The target was a CheW-like domain-containing protein from Nitrosococcus, or possibly one domain of it. Its binding site combined a strand with a helical stretch near the C-terminus.

Target sequence: MSPDSIAMTSLRRLIGYQVQHQGIPCQIVEVLEEGPVLVLQEIACNRVIQPDQFGKARRWVPQILEIRVRGSSGQLTPGFLDLGVVQFLLP

Starting nanobody (VHH): QVQLVESGGGLVQAGGSLRLSCAASGSLDDFISVGWYRQAPGKERELVAAIIIDDDSTYYADSVKGRFTISRDNAKNTVYLQMNSLKPEDTAVYYCAALDKSYRKAYWGQGTQVTVSS

Predicted starting complex, target first:
Amino acid sequence: MSPDSIAMTSLRRLIGYQVQHQGIPCQIVEVLEEGPVLVLQEIACNRVIQPDQFGKARRWVPQILEIRVRGSSGQLTPGFLDLGVVQFLLP
Amino acid sequence: QVQLVESGGGLVQAGGSLRLSCAASGSLDDFISVGWYRQAPGKERELVAAIIIDDDSTYYADSVKGRFTISRDNAKNTVYLQMNSLKPEDTAVYYCAALDKSYRKAYWGQGTQVTVSS
């Protein structure tokens, strides 16, 4: 099977897996059919509670990121390839 | 947590052979799959070979089929990529990646350079 035939059911099996995105640990939390698109949520735990200039605690808020699986020509995108999960999706 | 370390890269003439190793800090049986990727300068990373640990089924990209062989040695917790009939277009940094079923996490090695001279 080639990467061009990756099915939505195979992509949904990645939900819950942890990957790196640009060096930041993330979890795959959803797969959107349009695209398709992987929805990632940062899971970095280096949350440092620091007082701000008014003495209030500041907290880190996890970002939501979207990674398109395929580009306009149908090829796998660099962002998807960099997750290191293509071998999981092969038959 | 798992660490992956690639080795075996180097300079080789076209037509030659190299064997890459991806040594894991834990048991290979904890992985669902292991893949070898490569990336040449200015190019996108591509998956060149993969092995499914449970049944040893394999995948090869068309550009390497018949020339590269992926295998494993459970006693050494190591996955190999045997590269034969090497071509200058095989020049790249080669990375192994593994998907761990216990931690539900993807891991990368740091890469090993392969350079094929014409």
């Amino acid at each position: 099977m080639s990467p061009d035939s990756i099915a939505m059911t195979s992509l949904r099996r990645l939900i819950g897996y942890q990957v790196q995105h640009q060096g930041i640990p993330c979890q795959i939390v959803e797969v959107l059919e349009e695209g398709p698109v992987l929805v990632l949520q940062e899971i970095a735990c280096n949350r440092v509670i620091q007082p701000d200039q008014f003495g209030k605690a500041r907290r880190w808020v996890p970002q939501i990121l979207e990674i398109r699986v395929r580009g306009s020509s149908g090829q796998l995108t660099p962002g998807f390839l960099d997750l290191g999960v293509v071998q999981f999706l092969l038959p | 947590q798992v660490q992956l370390v690639e080795s075996g890269g180097g300079l080789v003439q076209a037509g030659g052979s190299l064997r890459l190793s991806c040594a894991a800090s834990g048991s290979l049986d904890d992985f669902i799959s292991v893949g070898w990727y490569r990336q040449a300068p200015g190019k996108e990373r591509e998956l060149v070979a993969a092995i499914i640990i449970d049944d040893d089924s394999t995948y090869y990209a068309d550009s390497v089929k018949g020339r590269f062989t992926i295998s494993r040695d459970n006693a050494k917790n190591t996955v190999y990529l045997q590269m034969n009939s090497l071509k200058p277009e095989d020049t790249a940094v080669y990375y192994c990646a593994a998907l761990d079923k216990s931690y539900r996490k993807a891991y990368w090695g740091q890469g090993t350079q392969v350079t094929v001279s014409s």

All structures and binding outcomes described here were computed predictions, not measurements. Numbering runs sequentially along each chain rather than by an antibody scheme.

At the start, the binder's CDR3 residues R104 and A106 formed backbone hydrogen bonds with Q18 in the target strand. Its framework residues Y37, E44, R45, L47 and W108 met the target's helical stretch from P78 to Q87, while its I32 and L99 lay against target Y17 and F88. Each variant was built on and compared with the best design so far, called the reference.

## Variant 1

The thing to know about D30S/I32N/A106V is that it greatly weakened the predicted interaction. In the reference, CDR1 residue D30 had no steady contact, I32 touched target Y17 and F88, and A106 paired with the target strand. The variant could not be placed with confidence. A branched valine may have crowded the strand pairing, but no swap was isolated.

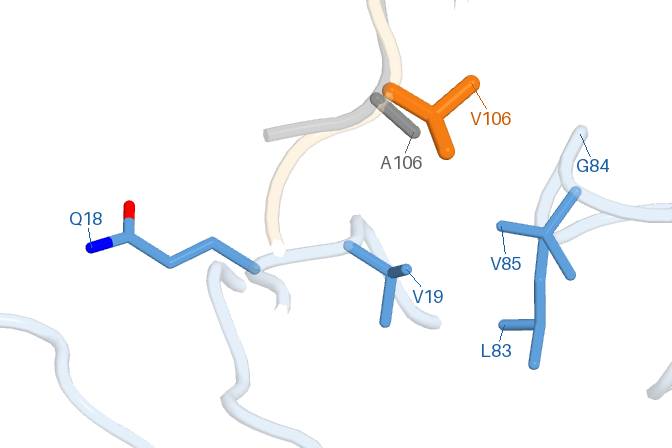
A106V is laid onto the reference pose near target Q18, V19 and L83, with the old side chain gray, the new one orange and target residues blue. Each close-up shows one of several predicted models, with close polar atoms joined by dashes; the text goes by what most predictions agree on, which may be fewer bonds.

## Variant 2

The I32N/K105T/A106V mutant looked like a large step backward in the prediction. CDR3 residue K105 had rested on target Q18, but no reliable complex emerged to show what threonine did there. The swaps shared with variant 1, I32N and A106V, were the natural suspects.

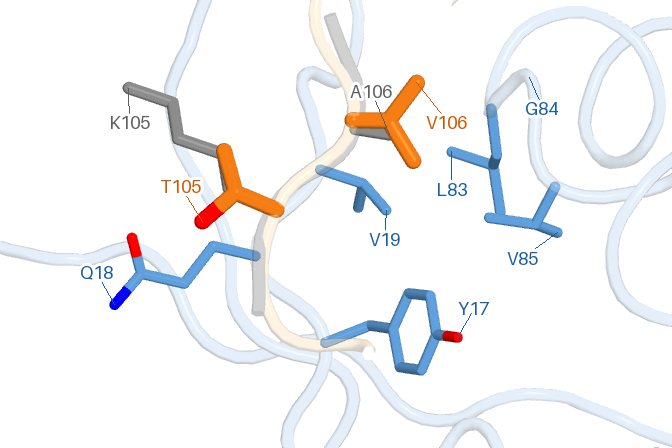
A106V and K105T are shown beside target Y17, Q18 and V19.

## Variant 3

With I32V/S33R/Y59L, predicted binding deteriorated sharply, and the binding mode became uncertain. The swaps trimmed the side chain facing target Y17 and F88, put a long cation where CDR1 serine had met target Q87, and removed a CDR2 ring from beside target L90. Either crowding or lost packing could have been responsible.

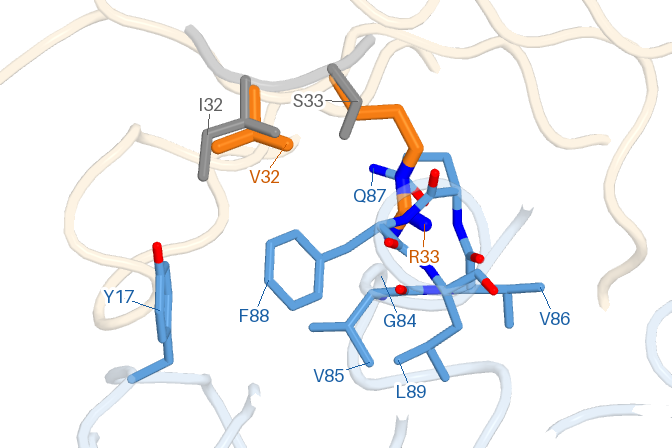
S33R and I32V are laid onto the reference pose near target Y17, Q87 and F88.

## Variant 4

G35A/A98S/R104Y was unfavorable for modelled binding. Tyrosine at 104 kept the contact with target Y17 and the pairing with Q18, but lost arginine's hydrogen bond to the target I15 backbone. In CDR1, the new methyl of A35 pressed on target Q87, while CDR3 position 98 lost its faint contact there. Binder L99 gained packing on target V85 and Q87, but binder A97 lost its backbone hydrogen bond to Q87. The extra packing apparently did not repay the lost polar bonds.

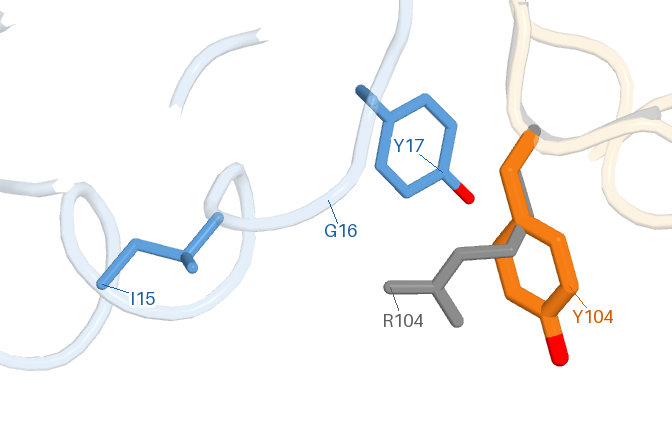
R104Y is shown with target I15, G16 and Y17.

## Variant 5

I52T/L99M/K105T was predicted to enhance affinity, and it became the reference. Methionine at 99 kept leucine's contacts with target Y17 and F88 and also reached V85. Its flexible, unbranched chain may have fitted this hydrophobic patch better. T105 lay on target Q18 as lysine had, and CDR2 position 52 gave up a marginal contact with target Q87. The gain belonged to the swaps as a group.

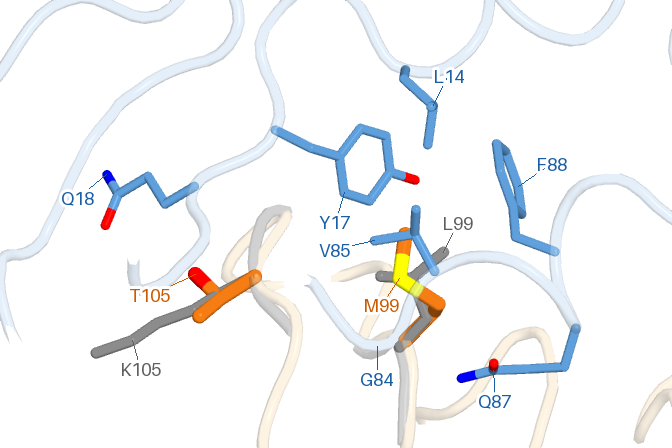
L99M and K105T are shown among target Y17, Q18, V85 and F88.

## Variant 6

I32E/Y59I/M99L greatly weakened the predicted interaction. Glutamate at 32 lost target Y17 and placed a charge against the nonpolar F88 ring. Isoleucine at 59 kept target L90 but lost M1, which tyrosine reached in the reference. Leucine at 99 retained methionine's partners and added target Q87, a reminder that an added contact need not mean a better design.

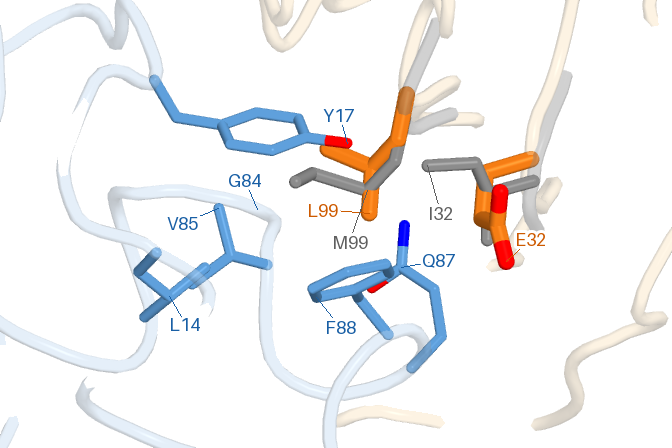
M99L and I32E are shown with target Y17, V85, Q87 and F88.

## Variant 7

The I32N/Y103R mutant looked like an improvement in the prediction and was carried forward as the reference. Asparagine at 32 stayed against target F88 but left Y17, and CDR3 position 103 had no steady contact before or after. These contacts did not explain the gain. The result did show that N32 could be tolerated, shifting suspicion for variants 1 and 2 toward A106V.

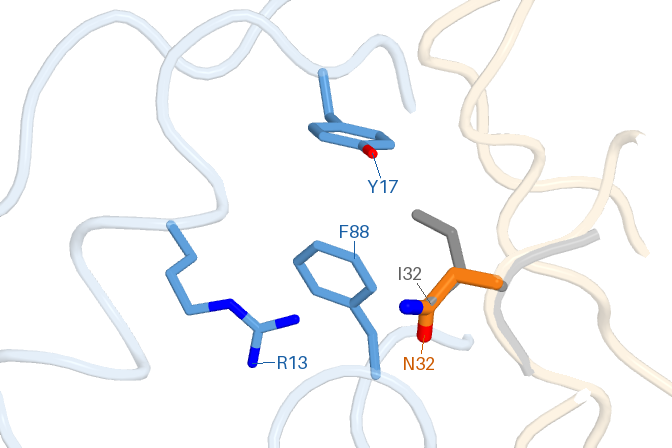
I32N is shown near target R13, Y17 and F88.

## Variant 8

With Y59R/A106Y, computed binding deteriorated steeply, leaving no trustworthy pose. Binder Y59 had been lying against target M1, P3 and L90, a nonpolar cluster probably better suited to a ring than to a charge. Tyrosine at 106 also brought considerable bulk to the backbone pairing with target Q18.

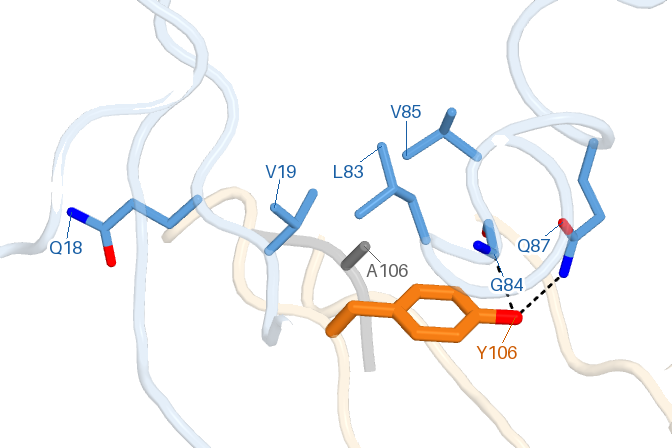
A106Y is shown beside target Q18, V19, L83 and G84.

## Variant 9

N32M/G35Y/M99E was highly unfavorable for predicted binding, and the new contacts could not be established. Judging from the reference, glutamate would have carried a charge into methionine's place among target Y17, V85 and F88, and tyrosine at 35 could have crowded target Q87. The effect of M32 beside target F88 could not be separated from these.

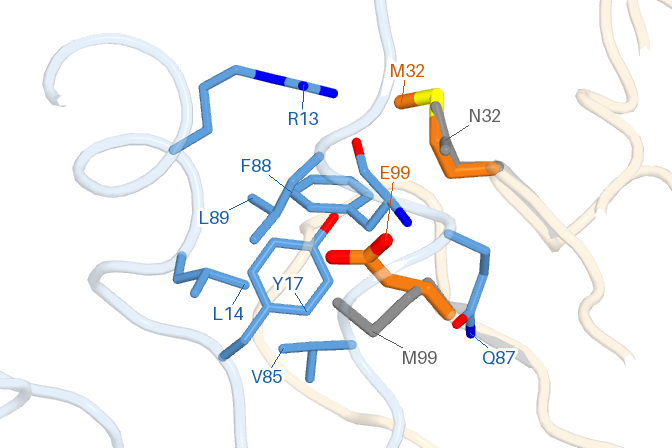
M99E and N32M are laid onto the reference pose near target Y17, V85 and F88.

## Variant 10

N32V/G35D/A106P was predicted to reduce affinity greatly, with no dependable complex. Proline lacks an amide hydrogen and restricts the backbone, so it was probably a poor replacement for an alanine paired with target Q18. The other swaps put a charge near target Q87 and a branched side chain near F88.

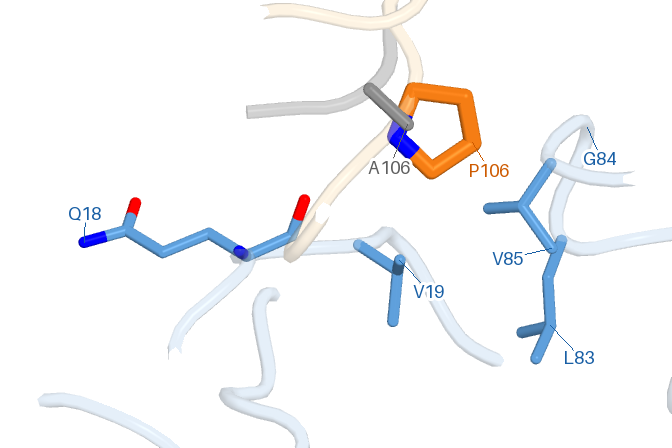
A106P is laid onto the reference pose beside target Q18, V19 and G84.

## Variant 11

The main point about N32G/G35A is that it weakened the modelled interaction. Glycine at 32 gave up the contact with target F88. A35 again pressed on target Q87, and as in variant 4, binder A97 lost its hydrogen bond to that residue. Binder A50 also left target Q87, and binder Y59 left target M1. Even a methyl at 35 seemed to disturb the fit around the glutamine.

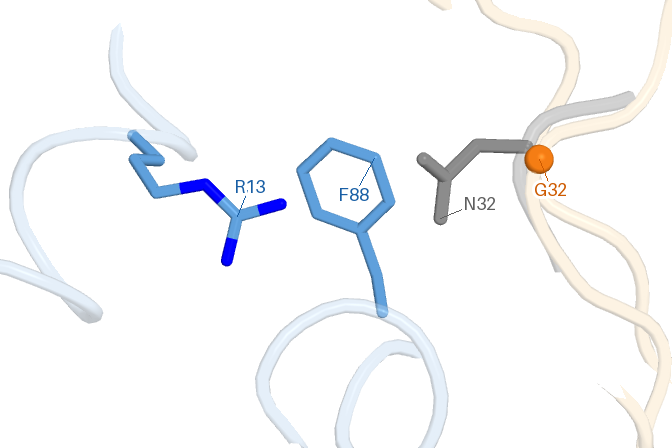
N32G is shown with target R13 and F88.

## Variant 12

The G35H/Y59I/R104Q mutant looked like a major setback in the prediction, which gave no convincing placement. Histidine added a ring where glycine had only grazed target Q87. The other swaps removed the tyrosine lying on target M1, P3 and L90 and the arginine bonded to target I15. Any of these could have contributed.

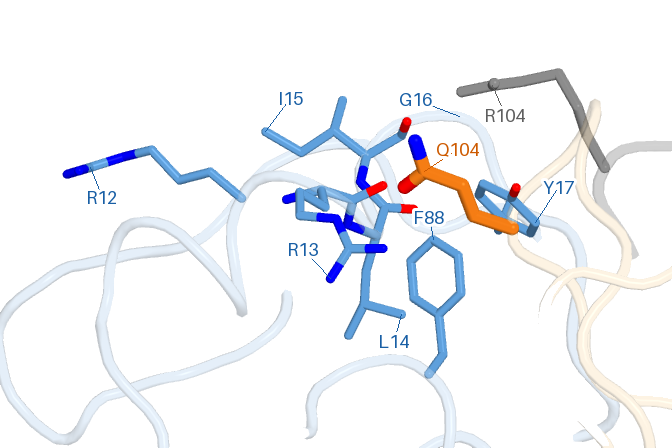
R104Q is laid onto the reference pose near target I15, G16 and Y17.

## Variant 13

With G35A/M99L/R104S, predicted binding deteriorated severely, and the binder shifted on the target. Serine at 104 only brushed target Y17 and Q18, without arginine's hydrogen bonds to I15 and Q18. Leucine at 99 lay on target Q87 and F88, away from Y17 and V85. As A35 met target Q87, binder A50, Y59 and A97 lost their packing on target Q87, M1 and G84, respectively. A looser hold on the strand may have allowed the movement.

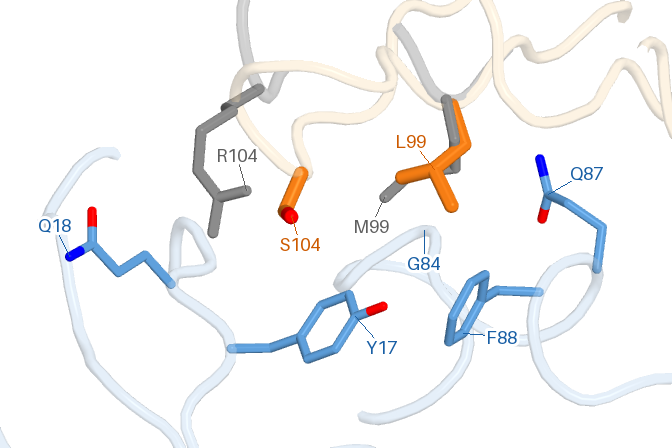
M99L and R104S are shown near target Y17, Q18, Q87 and F88, with the old binder laid onto the new pose.

## Variant 14

Y59N/K101H/R104Y was strongly unfavorable for computed binding, and its pose was unresolved. A small polar asparagine probably covered target M1, P3 and L90 poorly, and tyrosine at 104 had already failed to bond to target I15 in variant 4. CDR3 residue K101 had only skimmed target Y17, so its role was unclear.

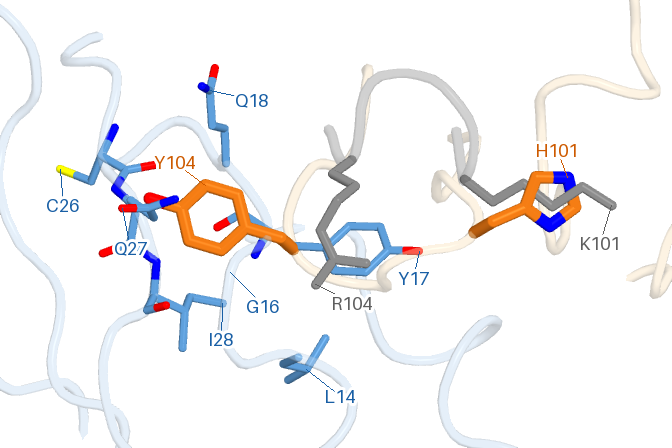
R104Y and K101H are laid onto the reference pose near target G16, Y17 and Q18.

## Variant 15

R104Q/T105Y was an affinity-reducing change in the prediction. Tyrosine at 105 stayed on target Q18 and gained a hydrogen bond to target Q20. Glutamine at 104 preserved the contacts with target Y17 and Q18 but lost the bond to the I15 backbone. This suggested that arginine's long reach as a hydrogen bond donor was worth more than the new bond.

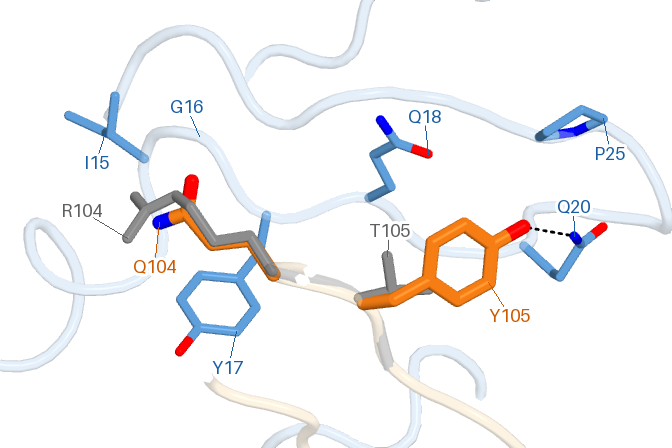
R104Q and T105Y are shown with target I15, Y17, Q18 and Q20.

## Variant 16

A97H/A98Q/D100F greatly weakened the predicted interaction, and no credible arrangement was found. In the reference, A97 sat against target G84 and bonded through its backbone to target Q87, while A98 and D100 lightly touched target Q87 and Y17, respectively. Enlarging these CDR3 residues may have prevented that close approach.

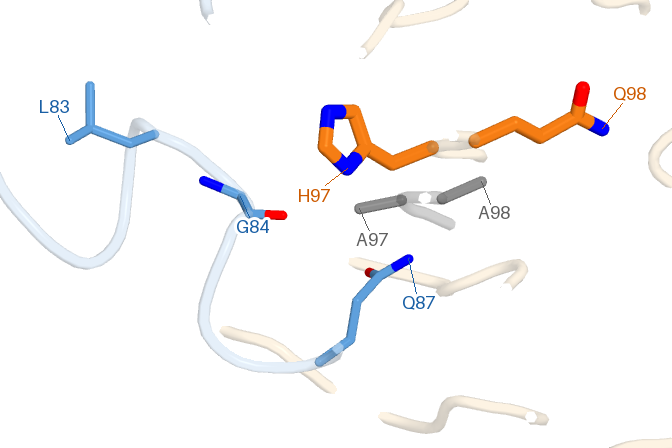
A97H and A98Q are shown beside target L83, G84 and Q87.

## Variant 17

The M99I/T105I mutant looked like a long step backward in modelled binding. Yet I99 kept target Y17, V85 and F88 and added Q87, and I105 stayed on target Q18. Elsewhere, binder Y59 lost target M1. Such modest changes did not explain so large a drop, although branching at 99 may have made the fit less comfortable.

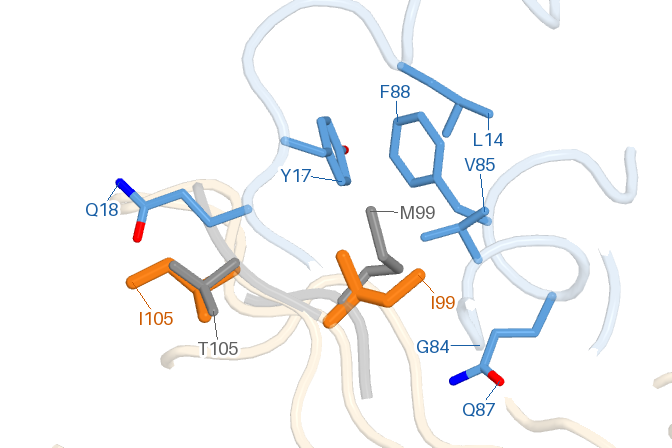
M99I and T105I are shown among target Y17, Q18, V85 and F88.

## Variant 18

With M99V/R104I, predicted binding deteriorated greatly, and the binder could not be reliably positioned. Valine was probably too short to span target Y17, V85 and F88 as methionine had. Isoleucine's side chain could not donate arginine's hydrogen bond to target I15.

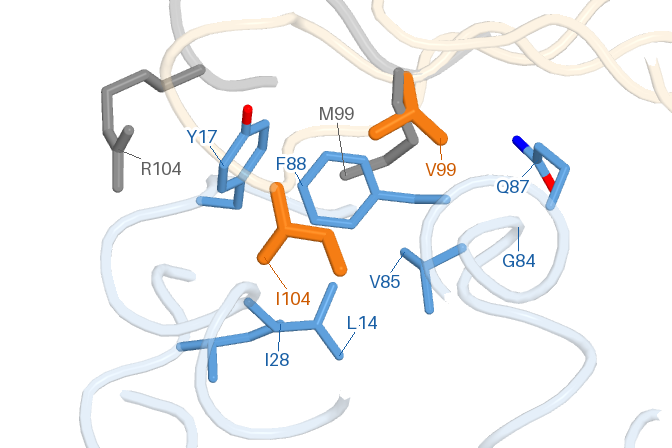
M99V and R104I are laid onto the reference pose near target Y17, V85 and F88.

## The resulting design

The best design overall was variant 7, which carried I32N/I52T/L99M/Y103R/K105T relative to the start. It was predicted to bind far better than the starting nanobody, with a confidently modelled interface.

Final sequence: QVQLVESGGGLVQAGGSLRLSCAASGSLDDFNSVGWYRQAPGKERELVAAITIDDDSTYYADSVKGRFTISRDNAKNTVYLQMNSLKPEDTAVYYCAAMDKSRRTAYWGQGTQVTVSS

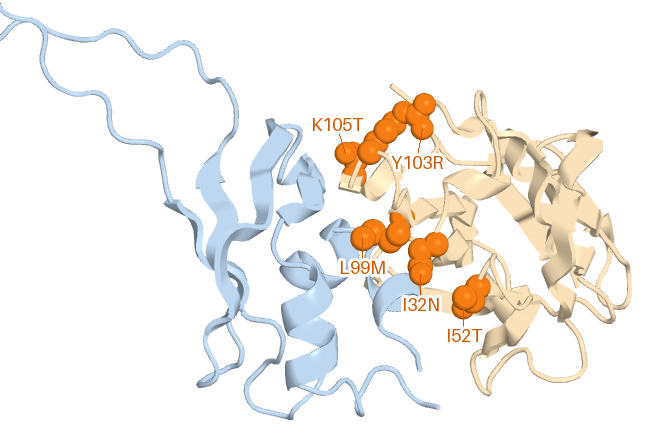
The whole final complex is shown with the target pale blue, the binder pale orange and the side chains that differ from the start as orange spheres.

Because swaps always came in groups, the preferences at single positions remained inferences. Along the target strand, the predictions favored arginine at binder position 104, bonding to target I15 and lying on Y17, and a small alanine at 106, with both backbones paired to target Q18. They favored flexible, nonpolar methionine at 99 among target Y17, V85 and F88, and aromatic tyrosine at 59 against target M1, P3 and L90. Asparagine at 32 and threonine at 105 were accommodated beside target F88 and Q18, respectively.

Along the helical stretch, binder Y37 hydrogen-bonded to target V85, V86 and Q87, binder R45 formed a salt bridge with target D82, and binder W108 covered target D82 to G84. These framework residues were never varied. Nearby, the predictions favored keeping binder S33, G35 and A97 small, leaving room for target Q87 and its hydrogen bond to the A97 backbone. They disfavored designs with any side chain at 35, bulk or proline at 106, branching or charge at 99, or a replacement for Y59 or R104.